# Side-chain changes in a minibinder against a Citricoccus redoxin

The binder covered a surface of a Citricoccus redoxin domain-containing protein where loops, bearing exposed aromatic and charged side chains, lie beside a helix. All structures and changes in binding described here were computed, and none was measured.

Target sequence: MTEVPAPTEPRLRDQFGQPWAWPPVVAPEGAAAEAEAGSLNGVWLVFLPGAFTPVCTVELRWIDQLAQLCFPERIGVRVIAPDAAPVLRAVADEHQITTPLLSDFWPHGAAAQRLGCFDSETGRPCRTSVLITTDGVEMARVVGEPSRPRTVEQHVDAMVSAKRPDVG

Starting binder, 81 residues: SLEEVKEKIREFLKGEPPRRKTADDVIEELLEVAAEPDDPFFEVQRDSLFRLMARKGNPEKALELAEELIEVVKEIAKEEQ

The two are predicted to dock like this:
Amino acid sequence: MTEVPAPTEPRLRDQFGQPWAWPPVVAPEGAAAEAEAGSLNGVWLVFLPGAFTPVCTVELRWIDQLAQLCFPERIGVRVIAPDAAPVLRAVADEHQITTPLLSDFWPHGAAAQRLGCFDSETGRPCRTSVLITTDGVEMARVVGEPSRPRTVEQHVDAMVSAKRPDVG
Amino acid sequence: SLEEVKEKIREFLKGEPPRRKTADDVIEELLEVAAEPDDPFFEVQRDSLFRLMARKGNPEKALELAEELIEVVKEIAKEEQ
Repeated sequence: MTEVPAPTEPRLRDQFGQPWAWPPVVAPEGAAAEAEAGSLNGVWLVFLPGAFTPVCTVELRWIDQLAQLCFPERIGVRVIAPDAAPVLRAVADEHQITTPLLSDFWPHGAAAQRLGCFDSETGRPCRTSVLITTDGVEMARVVGEPSRPRTVEQHVDAMVSAKRPDVG
Repeated sequence: SLEEVKEKIREFLKGEPPRRKTADDVIEELLEVAAEPDDPFFEVQRDSLFRLMARKGNPEKALELAEELIEVVKEIAKEEQ
């Protein structure tokens, strides 16, 4: 008898241990993102190879700024990292982050794998951001380099281009 | 395989201490997990903890978070039943 394994379902938990559904567009009640009044049109999923690494530290400093800039477009921001939720809580406390930090801890890298953002050589997520709709459809992506931080401008430019790709 | 991952988690958890550990005790326990890098899950989580401990400089908080990580690993092993 041969079984085909079911696809691995992400089990995302935010920095406070609360479970989030896949795709993580709608925040659970009482979650850190309750300030997002009304419906979202989509979310940036910002994948980090590791929360306390030097390049990711630079990126974490602007995450809340990105969230503020995306709010008028009704686009939320979620950080996804392989670190366990308690480590992400320590990161959030250190950087005063209010954006949801979601742990892709177990199953290992499940969310990153679903979006093609998992590097099997390193066992870590790629430095990549993916803009998805409420139905999980990819609209844009920002591909970072291992040694260079992504920028807020890259995300804003990608988001604007996705909404008005060719019309001048 | 899933059963191999579960067995590694169970083995990791066998050493659960009855009392608070020192930073050196926690580091030694985590170093024993996945001594060979055949399992990227444990290597990534071990690196995550070492980086946290290096940035904090506060051994009591680092110990507390490491003990929380061990408890999360135990919960994962239980959920896989």

Initially, the binder engaged the target through helices 3 and 4 and the loop between them. Each trial was compared with the parent sequence, the best design up to that point.

## 1. D47Y and E68Q

With D47Y and E68Q introduced, predicted affinity fell. D47, in binder helix 3, had formed a salt bridge with the target's R124, which the tyrosine only grazed. Binder R51 also lost contact with target T53. Since Q68 still rested against the target's P86, the missing charge pair was the likelier cause.

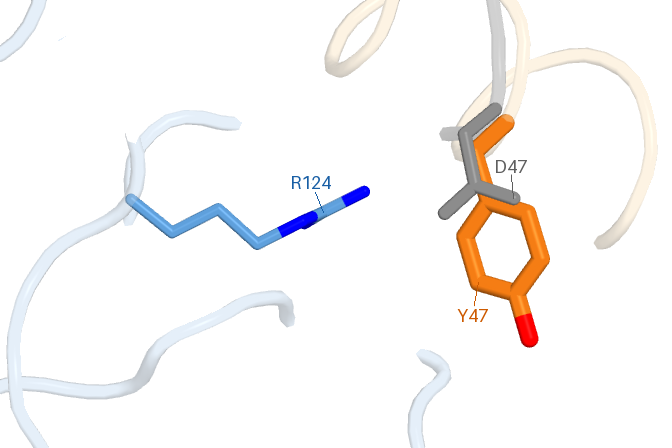
D47Y beside target R124, with the old side chain gray, the new one orange and target residues blue. Only one of the repeated predictions is pictured each time, with dashes for its possible hydrogen bonds; only those that persist from model to model count as bonds in the text.

## 2. V5E, P40E, V44T and V72E

The variant carrying V5E, P40E, V44T and V72E appeared in the model to bind far less strongly than the parent sequence. No reliable pose emerged. Binder V44 had nestled against target P82, H108 and R124, and binder V72 against target F105, so polar replacements may have spoiled these hydrophobic contacts.

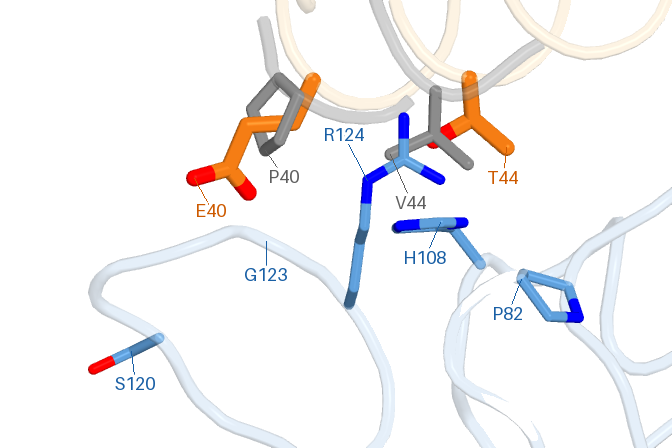
V44T and P40E near target P82, H108, S120, G123 and R124.

## 3. V44A, E68F, V72I and E80D

For V44A, E68F, V72I and E80D, binding was expected to fall sharply. The binder could not be placed with confidence. Alanine may have underfilled the space V44 had occupied, although the three helix 4 changes could also have contributed.

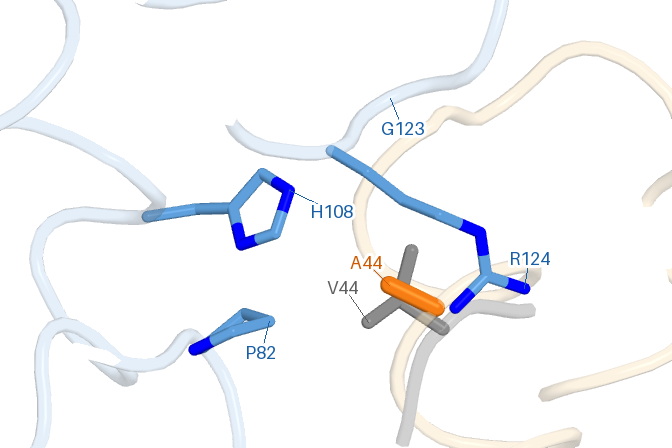
V44A near target P82, H108, G123 and R124.

## 4. V44I, L65Q, E68K and L69F

Computation gave V44I, L65Q, E68K and L69F weaker binding. The pose was again uncertain. Isoleucine added bulk at position 44, while the other changes altered helix 4 residues that had lain against the target's P86 and F105. Their effects could not be separated.

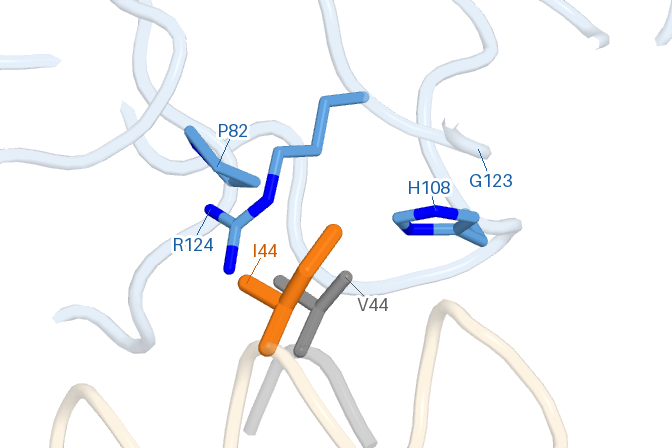
V44I near target P82, H108, G123 and R124.

## 5. F41Y and R51E

With F41Y and R51E in place, modelled affinity dropped steeply, and no dependable pose remained. In helix 3, F41 had sat against the target's F105, W106 and H108, and R51 against its F52 and T53. Either an added hydroxyl in that aromatic cluster or the charge reversal might have been responsible.

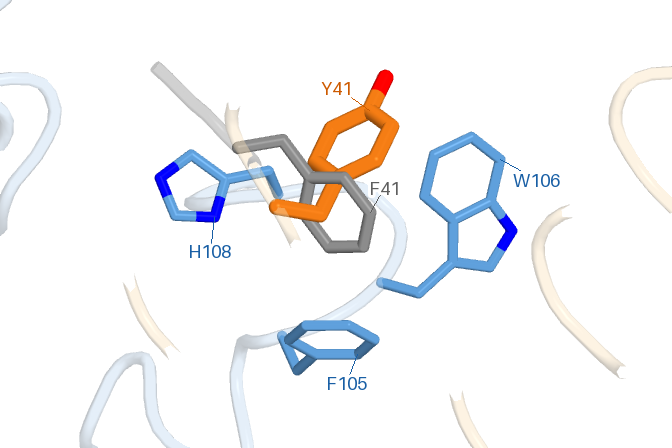
F41Y among target F105, W106 and H108.

## 6. L69D, I76L, E79D and E80P

The L69D, I76L, E79D and E80P variant was predicted to bind less strongly than the parent sequence. The binder shifted, and none of these helix 4 positions kept a stable contact. Packing against target F105 and W106 by this helix was lost, as was the salt bridge from E79 to target R11. A charge replacing leucine and a helix-breaking proline were both plausible causes.

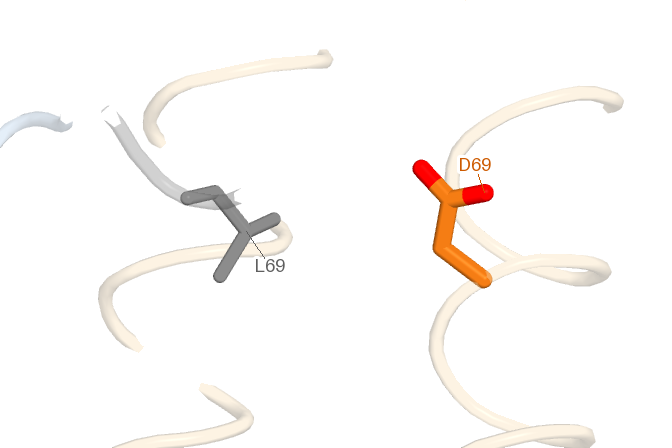
L69D with the old binder laid onto the new pose, and no target residue near enough to draw.

## 7. V5I and F41W

For V5I and F41W, the model expected binding to fall. Binder position 5 made no lasting contact in either form. W41 still met the target's F105, W106 and H108 and even added a hydrogen bond to the F105 backbone, so the contacts did not explain the decline.

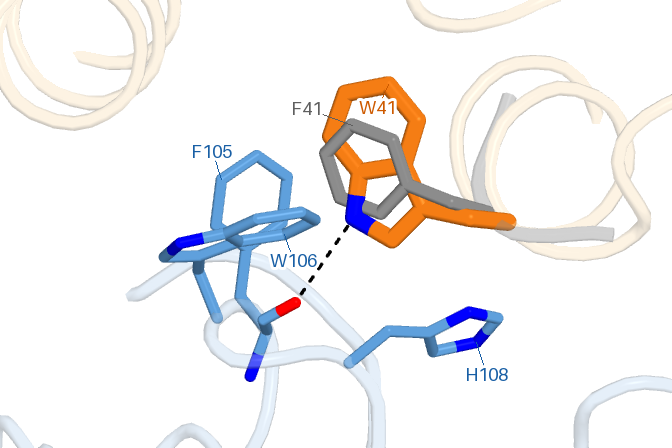
F41W among target F105, W106 and H108.

## 8. R55P and V73I

Calculated binding for R55P and V73I was weaker. The binder's loop residue R55 had leaned on target F52 and paired with target E94; proline did neither, and binder R51 lost target T53. Position 73 remained marginal, which pointed to the loss of the long, positive side chain.

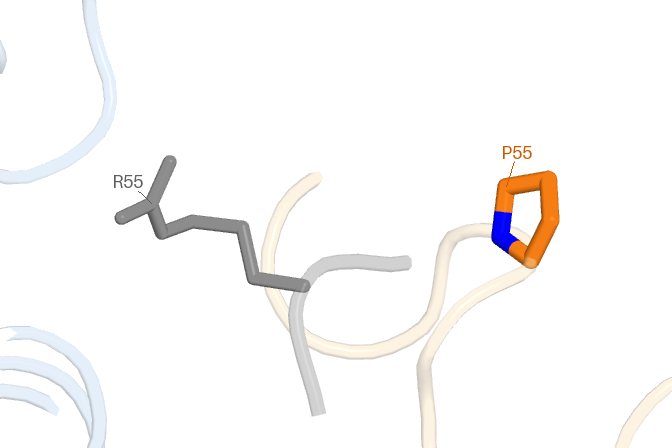
R55P with the old binder laid onto the new pose, and no target residue near enough to draw.

## 9. T22Y and P40K

With T22Y and P40K introduced, predicted affinity rose substantially, and this variant became the parent sequence. In helix 2, T22 had made no stable contact, whereas tyrosine lay across the target's P86, R89 and A90 and hydrogen-bonded to D93. In helix 3, P40 had only brushed the target, whereas lysine reached its G123 and hydrogen-bonded to its E121 backbone.

The pose shifted toward helix 2. Binder R19 paired with target E94, and binder D25 and V26 met target P86, while helix 4 gave up contacts with target F105 and W106. The longer side chains seemingly anchored opposite ends of the site, though neither was tested alone.

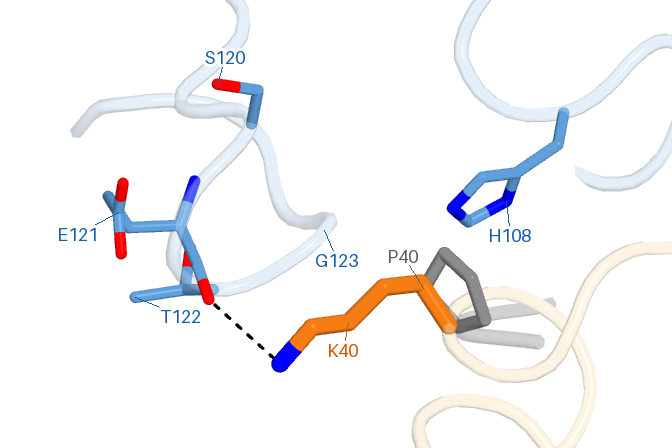
P40K near target H108 and the loop from S120 to G123.

## 10. V33E and F41I

The V33E and F41I variant was modelled as binding far less strongly than the parent sequence, with no trustworthy pose. Both binder residues had contacted the target's F105 and W106. Placing a carboxylate against these rings while removing an aromatic partner probably suited the patch poorly.

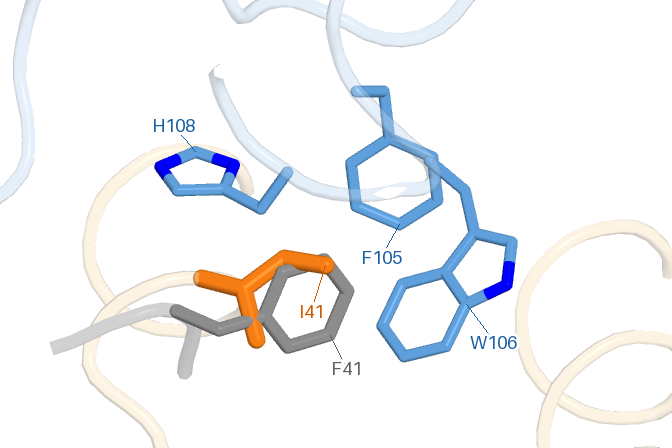
F41I among target F105, W106 and H108.

## 11. E29L, L30I, P37A and E43N

For E29L, L30I, P37A and E43N, binding was expected to rise, and all four changes were carried forward. Binder positions 29 and 30 kept their contacts in the target's P86 and F105 region, and loop position 37 stayed against target W106. N43 newly grazed target R124. Binder E36 gained contact with target W106, and binder K40 a hydrogen bond to the target's S120 backbone, suggesting a subtly better fit.

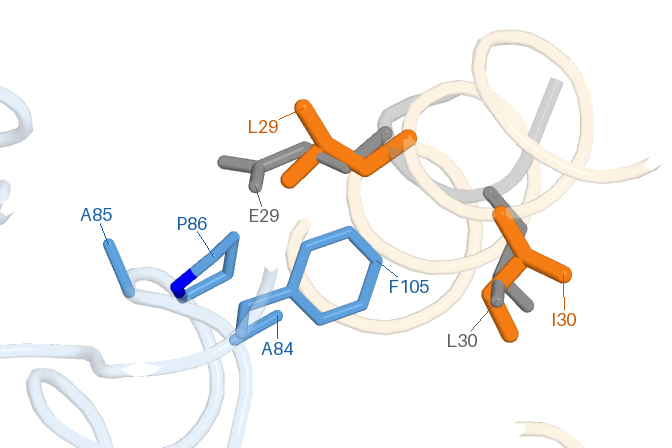
E29L and L30I near target A84, A85, P86 and F105.

## 12. V26D, I30W, E36V and V44Q

Computation gave V26D, I30W, E36V and V44Q much weaker binding. No pose could be assigned confidently. The changes put charge where binder V26 had met target P86, bulk beside target F105, a shorter chain beside target W106 and polarity at binder position 44. Any of these could have disrupted packing.

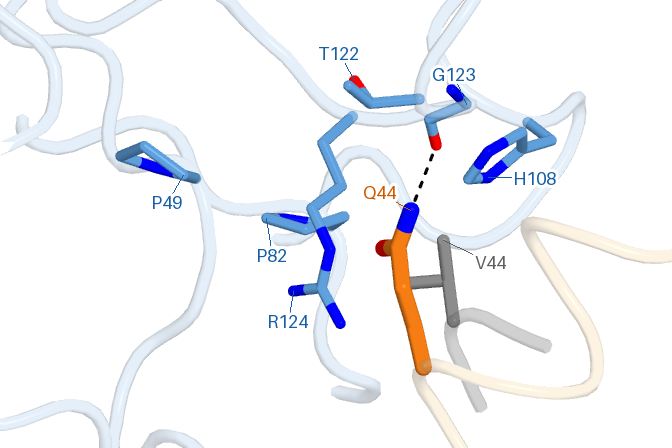
V44Q near target P82, H108, G123 and R124.

## 13. E36D, K40R, R51K and L52A

With E36D, K40R, R51K and L52A introduced, predicted affinity fell steeply. Binder D36 no longer held target W106, R40 kept the hydrogen bond to target S120 but not E121, and K51 kept target F52 but not T53. Binder A52 settled against target F52 and V87 as the pose shifted. Binder R19 lost target E94, and Y22 left target P86 and R89. Preserving charge apparently did not preserve fit.

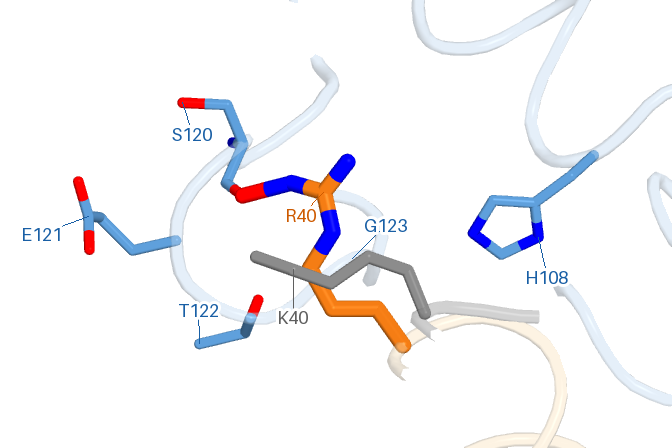
K40R near target H108 and the loop from S120 to G123.

## 14. D25H and D47N

The D25H and D47N variant was expected to bind far less strongly than the parent sequence. Binder position 25 lost target P86, and neutral N47 gave up the salt bridge to target R124. The binder moved, shedding the same R19 and Y22 contacts as in trial 13. Together with trial 1, this suggested that position 47 needed its negative charge.

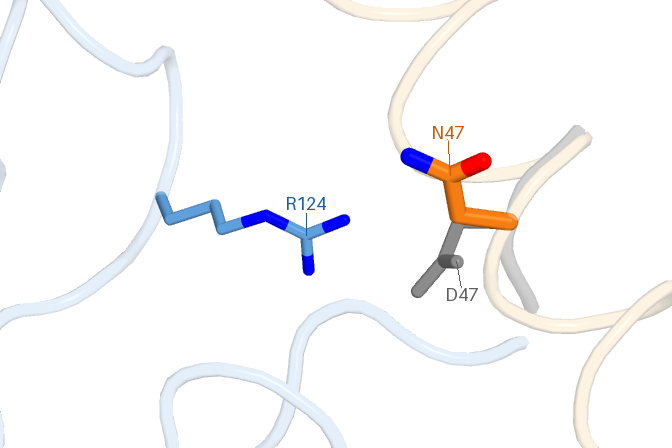
D47N beside target R124.

## 15. Y22L and N43R

For Y22L and N43R, the model expected binding to fall. Leucine retained the target's P86 and A90 but lost R89 and the hydrogen bond to D93. Binder position 43 stayed peripheral, so the tyrosine's reach and hydroxyl probably mattered more.

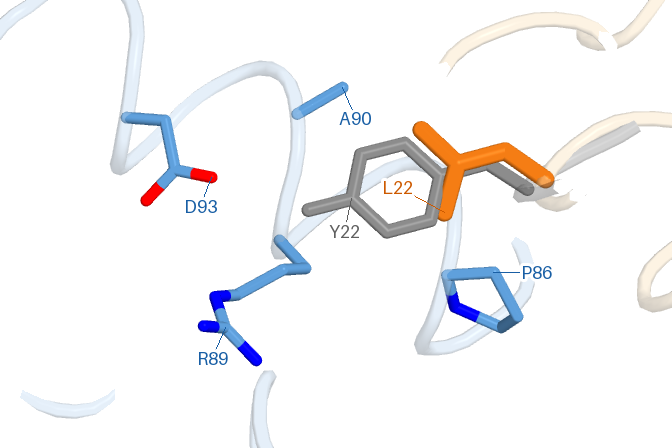
Y22L near target P86, R89, A90 and D93.

## 16. R51V and L52V

Calculated binding for R51V and L52V was much weaker. Binder V51 retained target F52 but lost T53, while V52 met target V87. The pose shifted, and binder R19 and Y22 again lost contacts with the target helix. Valine's shorter reach and poorer helix propensity may both have hurt.

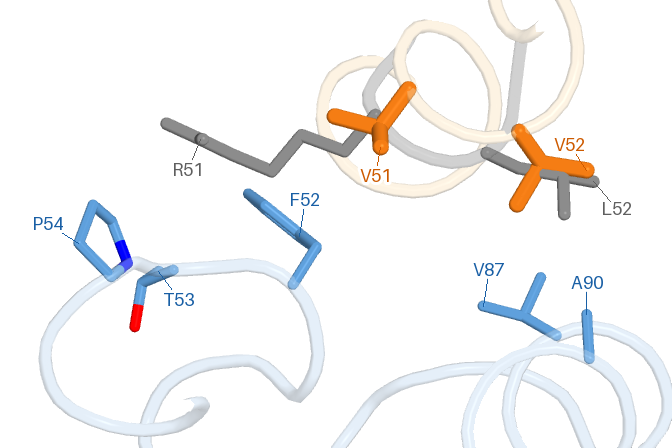
R51V and L52V near target F52, T53, P54, V87 and A90.

## 17. L29E and I30L

With L29E and I30L introduced, predicted affinity held about steady, and the parent sequence was retained. Binder position 29 still touched target P86 and F105, and position 30 still touched F105. Because this reversed half of trial 11, that earlier gain probably came from P37A, E43N or both.

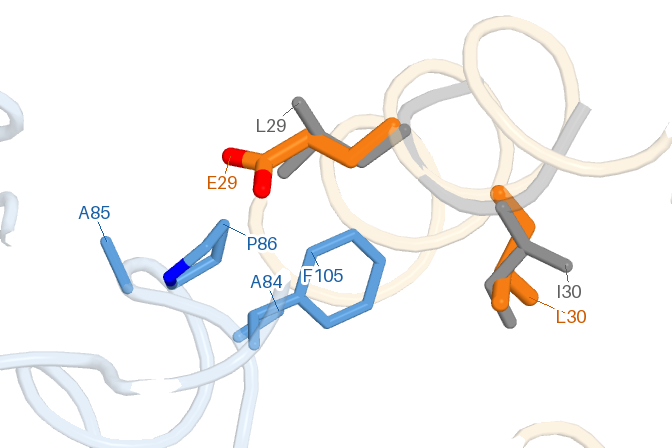
L29E and I30L near target A84, A85, P86 and F105.

## The resulting design

The best design came from trial 11 and carried T22Y, E29L, L30I, P37A, P40K and E43N. It was predicted to bind far better than the starting binder, through a confidently modelled interface built mainly from helices 2 and 3.

Final sequence: SLEEVKEKIREFLKGEPPRRKYADDVIELILEVAAEADDKFFNVQRDSLFRLMARKGNPEKALELAEELIEVVKEIAKEEQ

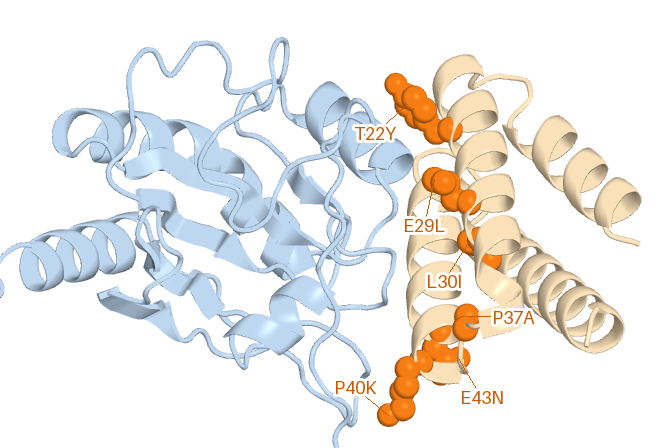
The whole final complex, with the target pale blue, the binder pale orange and side chains differing from the start shown as orange spheres.

## What the predictions favored

The predictions favored a hydrophobic core, with binder F41 against the target's F105, W106 and H108, a compact valine at 44, and nonpolar residues at 26, 30 and 33. Binder Q45 and S48 supplied hydrogen bonds to the target's P82 backbone and D83. At the edges, the preferred binder residues were a tyrosine at 22 reaching target D93, a lysine at 40 for the target's S120 and E121 backbone, an aspartate at 47 opposite target R124, a long arginine at 51 over target F52 and T53, and arginines at 19 and 55 facing target E94.

Binder position 29 tolerated glutamate or leucine, and position 30 leucine or isoleucine. The changes to avoid were charges in the core, loss of the salt bridges, and replacement of F41, V44 or R51, even by similar residues. Because every trial combined changes, these preferences remained inferences.